Designing a Minibinder for a MerR Family Transcriptional Regulator

The starting design is a minibinder of 64 residues, with two helices joined by a stretch rich in glycine and aspartate. Modelling finds no settled way for it to sit on its target, a MerR family transcriptional regulator from Salinisphaeraceae. All structures and binding outcomes here are computed, and none is measured.

The target, possibly one domain of the full protein: MYLTIGETARRCGCSVQSLRHYQALGLLQPADHTAGGQRLYDAAGLQRAHFIRAARAMGFGLSGIGEMLTLSDAPDADCEQVRALACAQLRETEKRMRELRSLQAALKQLVGACSGGSAADCRILAAMNGDGLASNRPGEPRWA

The starting design: SRSREAARLWREFQSSYFEAAERIYERRRRRGGDDDDDDDDELIRLDSLFVAFFFLYLYLAAAA

In silico complex, binder last:
Amino acid sequence: MYLTIGETARRCGCSVQSLRHYQALGLLQPADHTAGGQRLYDAAGLQRAHFIRAARAMGFGLSGIGEMLTLSDAPDADCEQVRALACAQLRETEKRMRELRSLQAALKQLVGACSGGSAADCRILAAMNGDGLASNRPGEPRWA
Amino acid sequence: SRSREAARLWREFQSSYFEAAERIYERRRRRGGDDDDDDDDELIRLDSLFVAFFFLYLYLAAAA
């Protein structure tokens, strides 16, 4: 059974643009095309689209997703290859958790400092706009 | 064999995941794309399990 790109996008929770992007990167291929050139996907294509979306939601970059798919497609992958990929992804996950904890702490401080004044007086807005004006304060951390 | 059993279990898990995820996306479409914290939490759990079981399956298949 074949699905159009629109039906595939709806079923896997992606946009049509995302599916075209995955094809351009070589991660996903349509199984066929209509006479008018419309992309058609089979069950394997739908499963692959679901996998790419789920991995993206968990924070994998498209390069890492490509590695996961290559291992999934390889009948001769060994345990060390799988372990190495999982370890690399664990390290990236731990790094992201540390970054998110830092962001959480910063946002807690900004929200706690906002006293409910006007938008022009809000310290949250000032922090968000701090690089748009010549307002530099020595010793304050730069975001990025 | 253990390899064939692991592959069968992985396919069964994938089918359950896809059905559950598609139901969440269908509910989102019916609501016009509105956020629902319960649907968001459920999808995070499902995606986490999917990725975890994917690595487990690859490991078991490679060990066979």

Each candidate is made from the working design, the best so far, and compared with it. Mutations always refer to the binder.

1. The first candidate carries D47A/S48D/Y59F, which moves a negative charge one position along helix 2 and removes a tyrosine hydroxyl. Without a reliable starting pose, the old residues have no assignable contacts. With these mutations, predicted binding weakens. The candidate cannot be placed reliably either, so contacts offer no explanation. The starting design remains the working design.

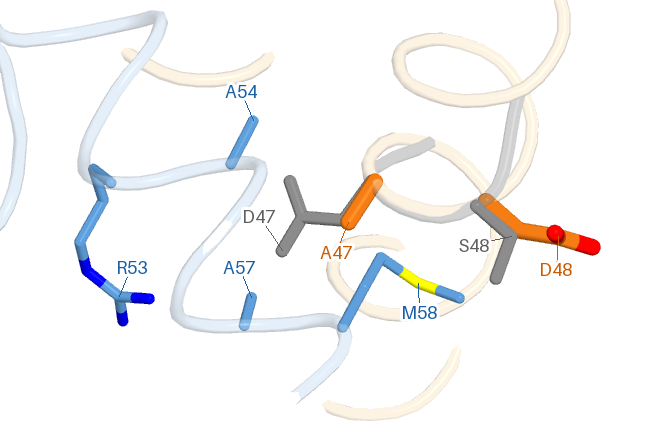
D47A and S48D near target R53, A54, A57 and M58, with old side chains in gray, new ones in orange and target residues in blue. Dashes in these pictures mark polar contacts in a single prediction; the discussion ignores those that don't recur across predictions.

2. A21S/L58Y adds a hydroxyl to helix 1 and exchanges a leucine in helix 2 for a larger aromatic residue. Neither old residue has known partners on the target. The A21S/L58Y variant shows essentially unchanged binding in the model. Its placement is still uncertain, and neither mutation is kept.

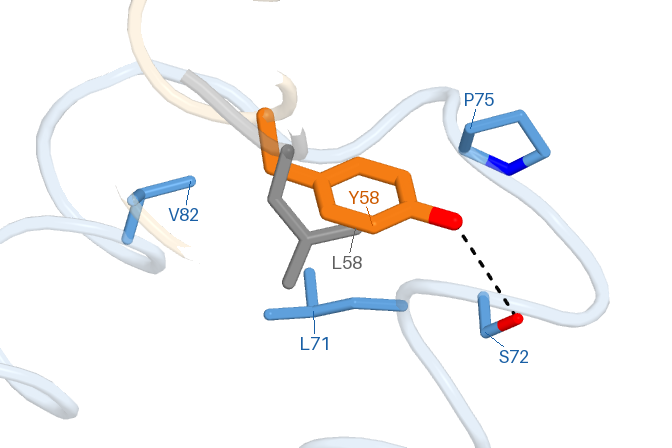
L58Y beside target L71, S72, P75 and V82.

3. A7R/Y25L alters two positions in helix 1, again with no earlier contacts to consult. One gains a long, positive side chain, and the other trades a ring for a smaller aliphatic group. With A7R/Y25L, the binder is predicted to hold the target more firmly. A definite pose emerges, in which L25 rests against target C12 and G13, where a helix gives way to a loop, while R7 makes no lasting contact. Leucine may fit this spot more easily than tyrosine, but an indirect contribution from R7 cannot be excluded. Both mutations enter the working design.

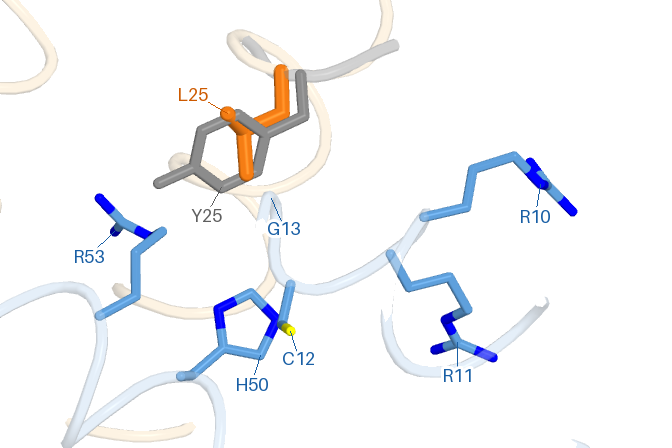
Y25L among target R10, R11, C12, G13, H50 and R53.

4. F50Y adds a hydroxyl to a helix 2 ring that lies against target F51 and A54. With F50Y, predicted binding improves. The tyrosine retains target F51 and now meets target H50 in place of A54. A ring with a polar tip plausibly suits this boundary between a hydrophobic phenylalanine and a polar histidine, although no new hydrogen bond is seen. F50Y is carried forward.

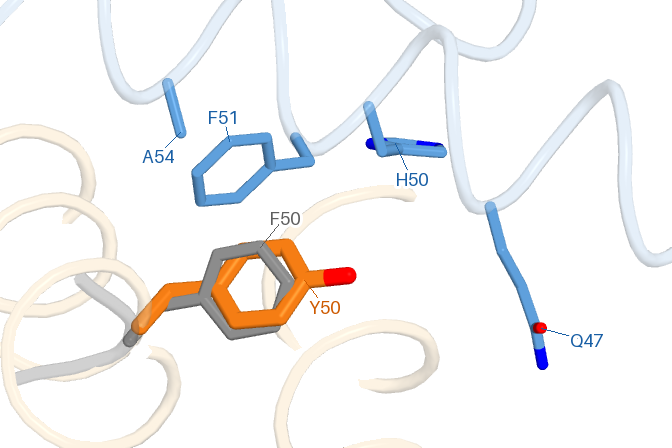
F50Y beside target Q47, H50, F51 and A54.

5. D47W/A63I enlarges two side chains in helix 2. D47 forms a salt bridge with target R53 and contacts target A54 and M58, whereas A63 only grazes target C79. The D47W/A63I variant shows far poorer predicted binding. It no longer has a dependable pose. Replacing a charge pair with a bulky indole seems the likelier cause, though this candidate does not separate the two mutations. Both are discarded.

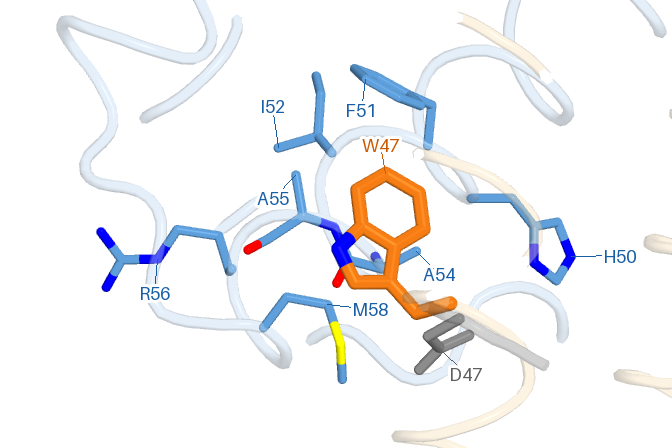
D47W, laid onto the earlier design's pose, with target H50, F51, A54, A55 and M58.

6. F18L/V51T/F54K changes three hydrophobic residues. In helix 1, F18 lies against target Q47 and H50. In helix 2, V51 meets target A55 and F60, and F54 meets target F51, M68 and S72. With these mutations, the binder is expected to hold the target much less firmly. Its position becomes uncertain. A hydroxyl and a charged amine are probably costly to bury against this largely nonpolar surface, but the share of each mutation, including F18L, is unknown. None is kept.

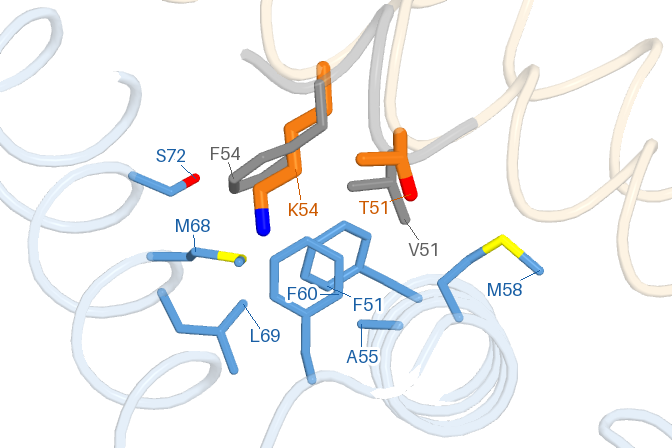
V51T and F54K, laid onto the earlier design's pose, with target F51, A55, F60, M68 and S72.

7. F54M/L58Y removes one ring from helix 2 and adds another a turn farther along. F54 contacts target F51, M68 and S72, and L58 contacts target L71, S72 and V82. With F54M/L58Y, computed binding weakens. No clear pose remains. Methionine may fill the space less well than a flat ring, or tyrosine may crowd the leucine site. L58Y also appears in the neutral candidate 2, but there the working design has no defined interface to lose, so that comparison settles little. The working design is unchanged.

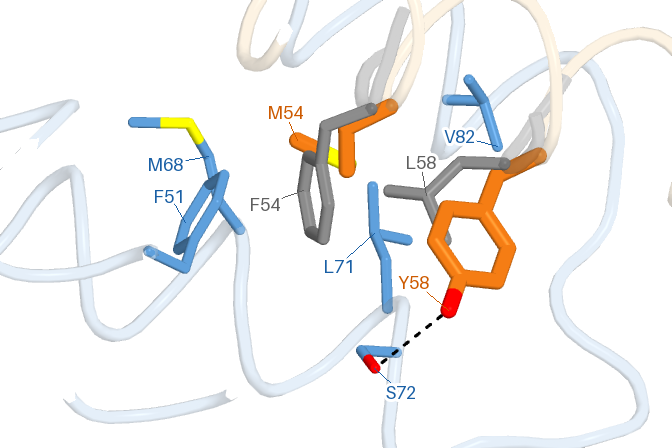
F54M and L58Y with target F51, M68, L71, S72 and V82.

8. D47V puts a branched, nonpolar side chain in place of the aspartate that pairs with target R53 and touches target A54 and M58. The D47V variant shows much poorer binding in the model. It cannot be placed with any certainty. This single mutation isolates position 47, and since valine is close to aspartate in size, bulk alone is an unlikely explanation. Loss of the salt bridge fits both this result and candidate 5. D47 stays.

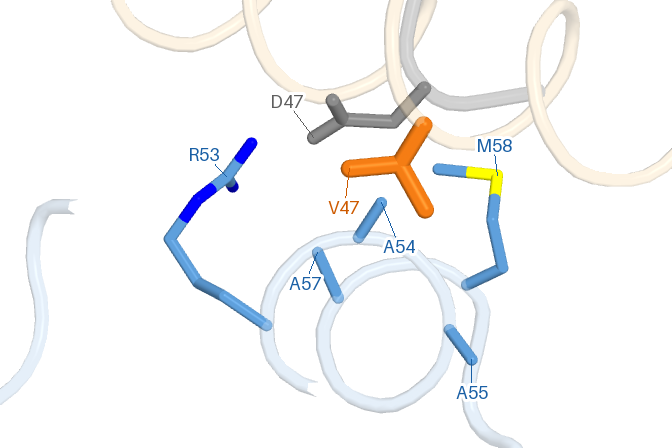
D47V, laid onto the earlier design's pose, with target R53, A54, A55, A57 and M58.

9. L25H introduces a small polar ring in helix 1, where leucine rests on target C12 and G13. With L25H, the modelled binder holds the target more firmly. Histidine keeps both contacts, forms a hydrogen bond to the backbone of C12 and reaches target R53, while binder L43 loses its contact with that arginine. Backbone groups at a helix end often lack partners, and histidine may supply one with a reach and geometry that neither leucine nor the original tyrosine offers. H25 joins the working design.

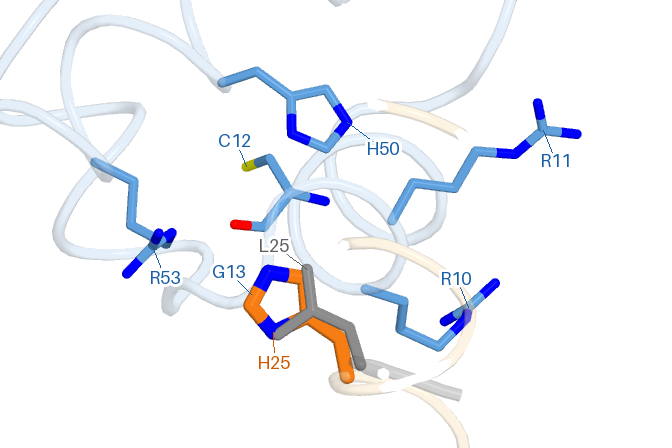
L25H among target R10, R11, C12, G13, H50 and R53.

10. E22Q removes a charge from helix 1 while nearly preserving the side chain's shape. E22 lies against target R11 and H50 and forms a hydrogen bond with the latter. With E22Q, predicted binding weakens sharply. Glutamine only brushes the two residues, the hydrogen bond disappears, and binder R29 loses contact with target R10. The negative charge probably anchors this part of the helix to an arginine-rich patch. E22 is retained.

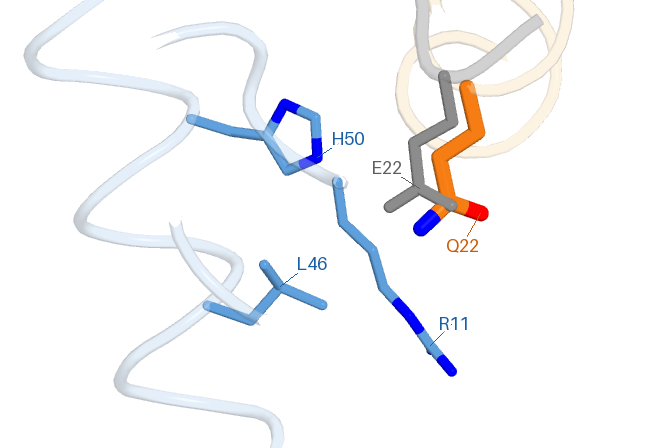
E22Q beside target R11, L46 and H50.

11. R29Q replaces an arginine late in helix 1, which leans on target R10, with a neutral amide. The R29Q variant shows about the same predicted binding. Glutamine keeps the contact and forms a hydrogen bond to the backbone of R10. The bond brings no evident gain, perhaps because water competes for the same groups. The mutation is not adopted.

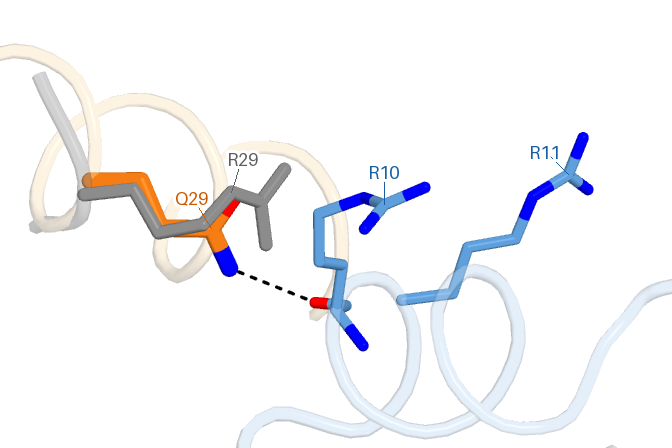
R29Q next to target R10 and R11.

12. Y59F, now made alone, removes the hydroxyl from a helix 2 tyrosine that touches target C79. With Y59F, the binder is predicted to hold the target about as firmly. The ring contacts target V82 instead, apparently trading one nonpolar contact for another of similar worth. The working design keeps Y59.

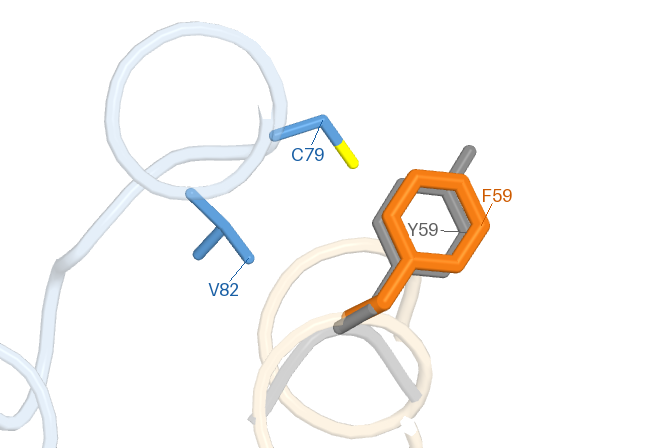
Y59F next to target C79 and V82.

13. Q14E/F18I/Y59F combines the same mutation with two in helix 1. Beforehand, Q14 scarcely reaches target Q47, F18 lies against target Q47 and H50, and Y59 touches target C79. With the three mutations, computed binding improves. E14 settles against Q47, I18 keeps both partners of the old ring, and F59 spreads over target V82, R83 and A86. Binder Y50 also gains a contact with target A54. Since Y59F alone is neutral, the gain seems to require one or both helix 1 mutations, which may let the two helices seat more closely. All three are carried forward.

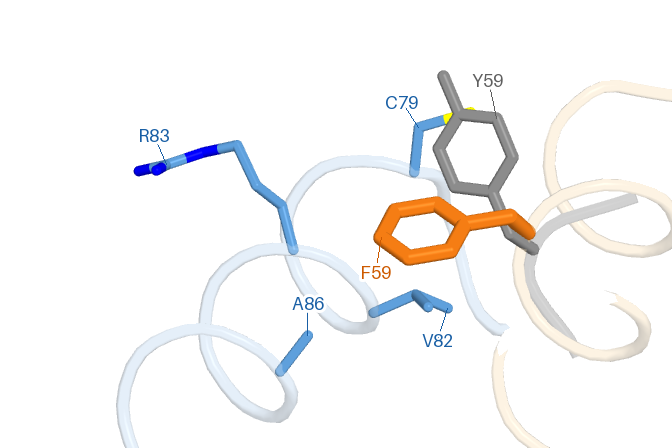
Y59F with target C79, V82, R83 and A86.

14. L58Q substitutes a polar amide for the helix 2 leucine, which now contacts target S72 and V82. The L58Q variant shows poorer predicted binding. Glutamine touches the same two residues, but on the other helix, binder R29 loses a hydrogen bond that the working design makes to the backbone of target R10. An amide is probably a poorer partner for valine, and the distant loss suggests a small shift in the pose. L58 stays.

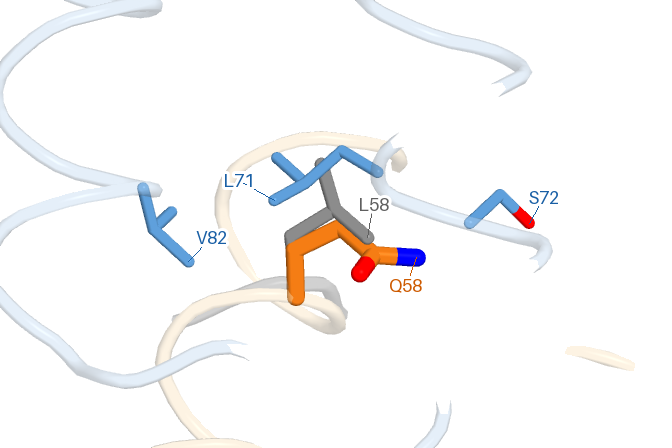
L58Q beside target L71, S72 and V82.

15. E5R/I44F reverses a charge early in helix 1 and adds a ring to helix 2. E5 has no persistent partner on the target, and I44 only skims target M58. With E5R/I44F, the binder is expected to hold the target roughly as firmly. F44 makes fuller contact with M58, while R5 remains unengaged. The added packing may be too peripheral to matter, although opposing effects could also cancel. Neither mutation is kept.

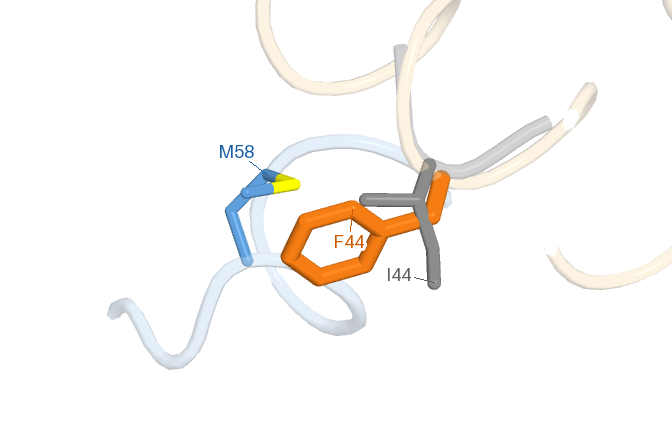
I44F next to target M58.

16. V51I/L60A lengthens one helix 2 side chain and shortens another. V51 sits against target A55 and F60, and L60 has no regular contact with the target. With V51I/L60A, predicted binding holds steady. Isoleucine keeps both partners and adds target F51, while A60 stays out of the interface. The site appears to accept a slightly larger nonpolar group without clear benefit, and the working design stands.

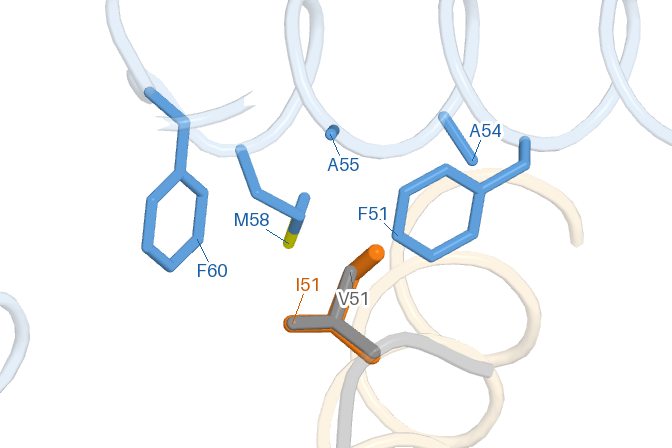
V51I among target F51, A54, A55, M58 and F60.

The best design overall is candidate 13, which differs from the start by A7R/Q14E/F18I/Y25H/F50Y/Y59F. It is predicted to bind far better than the starting design, and its interface is modelled with confidence.

The final design: SRSREARRLWREFESSYIEAAERIHERRRRRGGDDDDDDDDELIRLDSLYVAFFFLYLFLAAAA

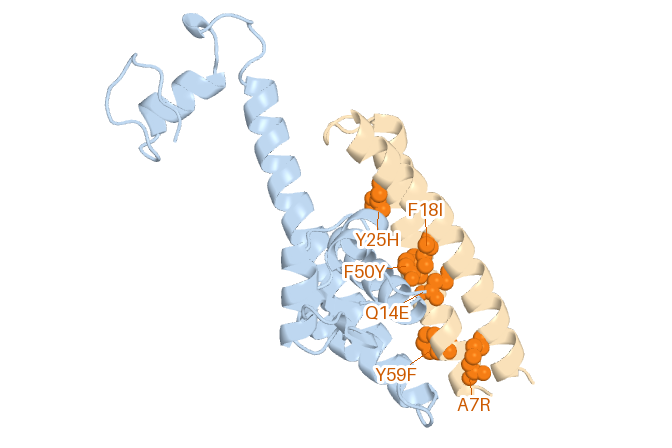
The whole final complex, with the target in pale blue, the binder in pale orange and side chains that differ from the start as orange spheres.

The predictions favor a binder that meets the target's arginines with well-placed acids. In the final model, binder E22 forms a salt bridge with target R11 and a hydrogen bond with target H50, while binder D47 pairs with target R53. Nearby, histidine is the best residue tried at position 25, where it bonds to the backbone of target C12. Binder Y17 and R29 add hydrogen bonds to target R53 and the R10 backbone, respectively, although Y17 is untested and position 29 also accepts glutamine. Binder E14 and I18 cover target Q47 and are favored as a group with F59.

Along helix 2, the predictions favor tyrosine at position 50, beside target H50 and F51, followed by a nonpolar face. This face has valine or isoleucine at 51 against target A55 and F60, phenylalanine at 54 against target F51 and M68, and leucine at 58 and an aromatic ring at 59 around target V82. The untested binder residues F55 and A62 extend it toward target L85 and C79. The changes to avoid are neutralizing binder E22 or D47 and making position 58 polar. On the weaker evidence of combined mutations, polar side chains at 51 and 54, and loss of the ring at 54, are also disfavored.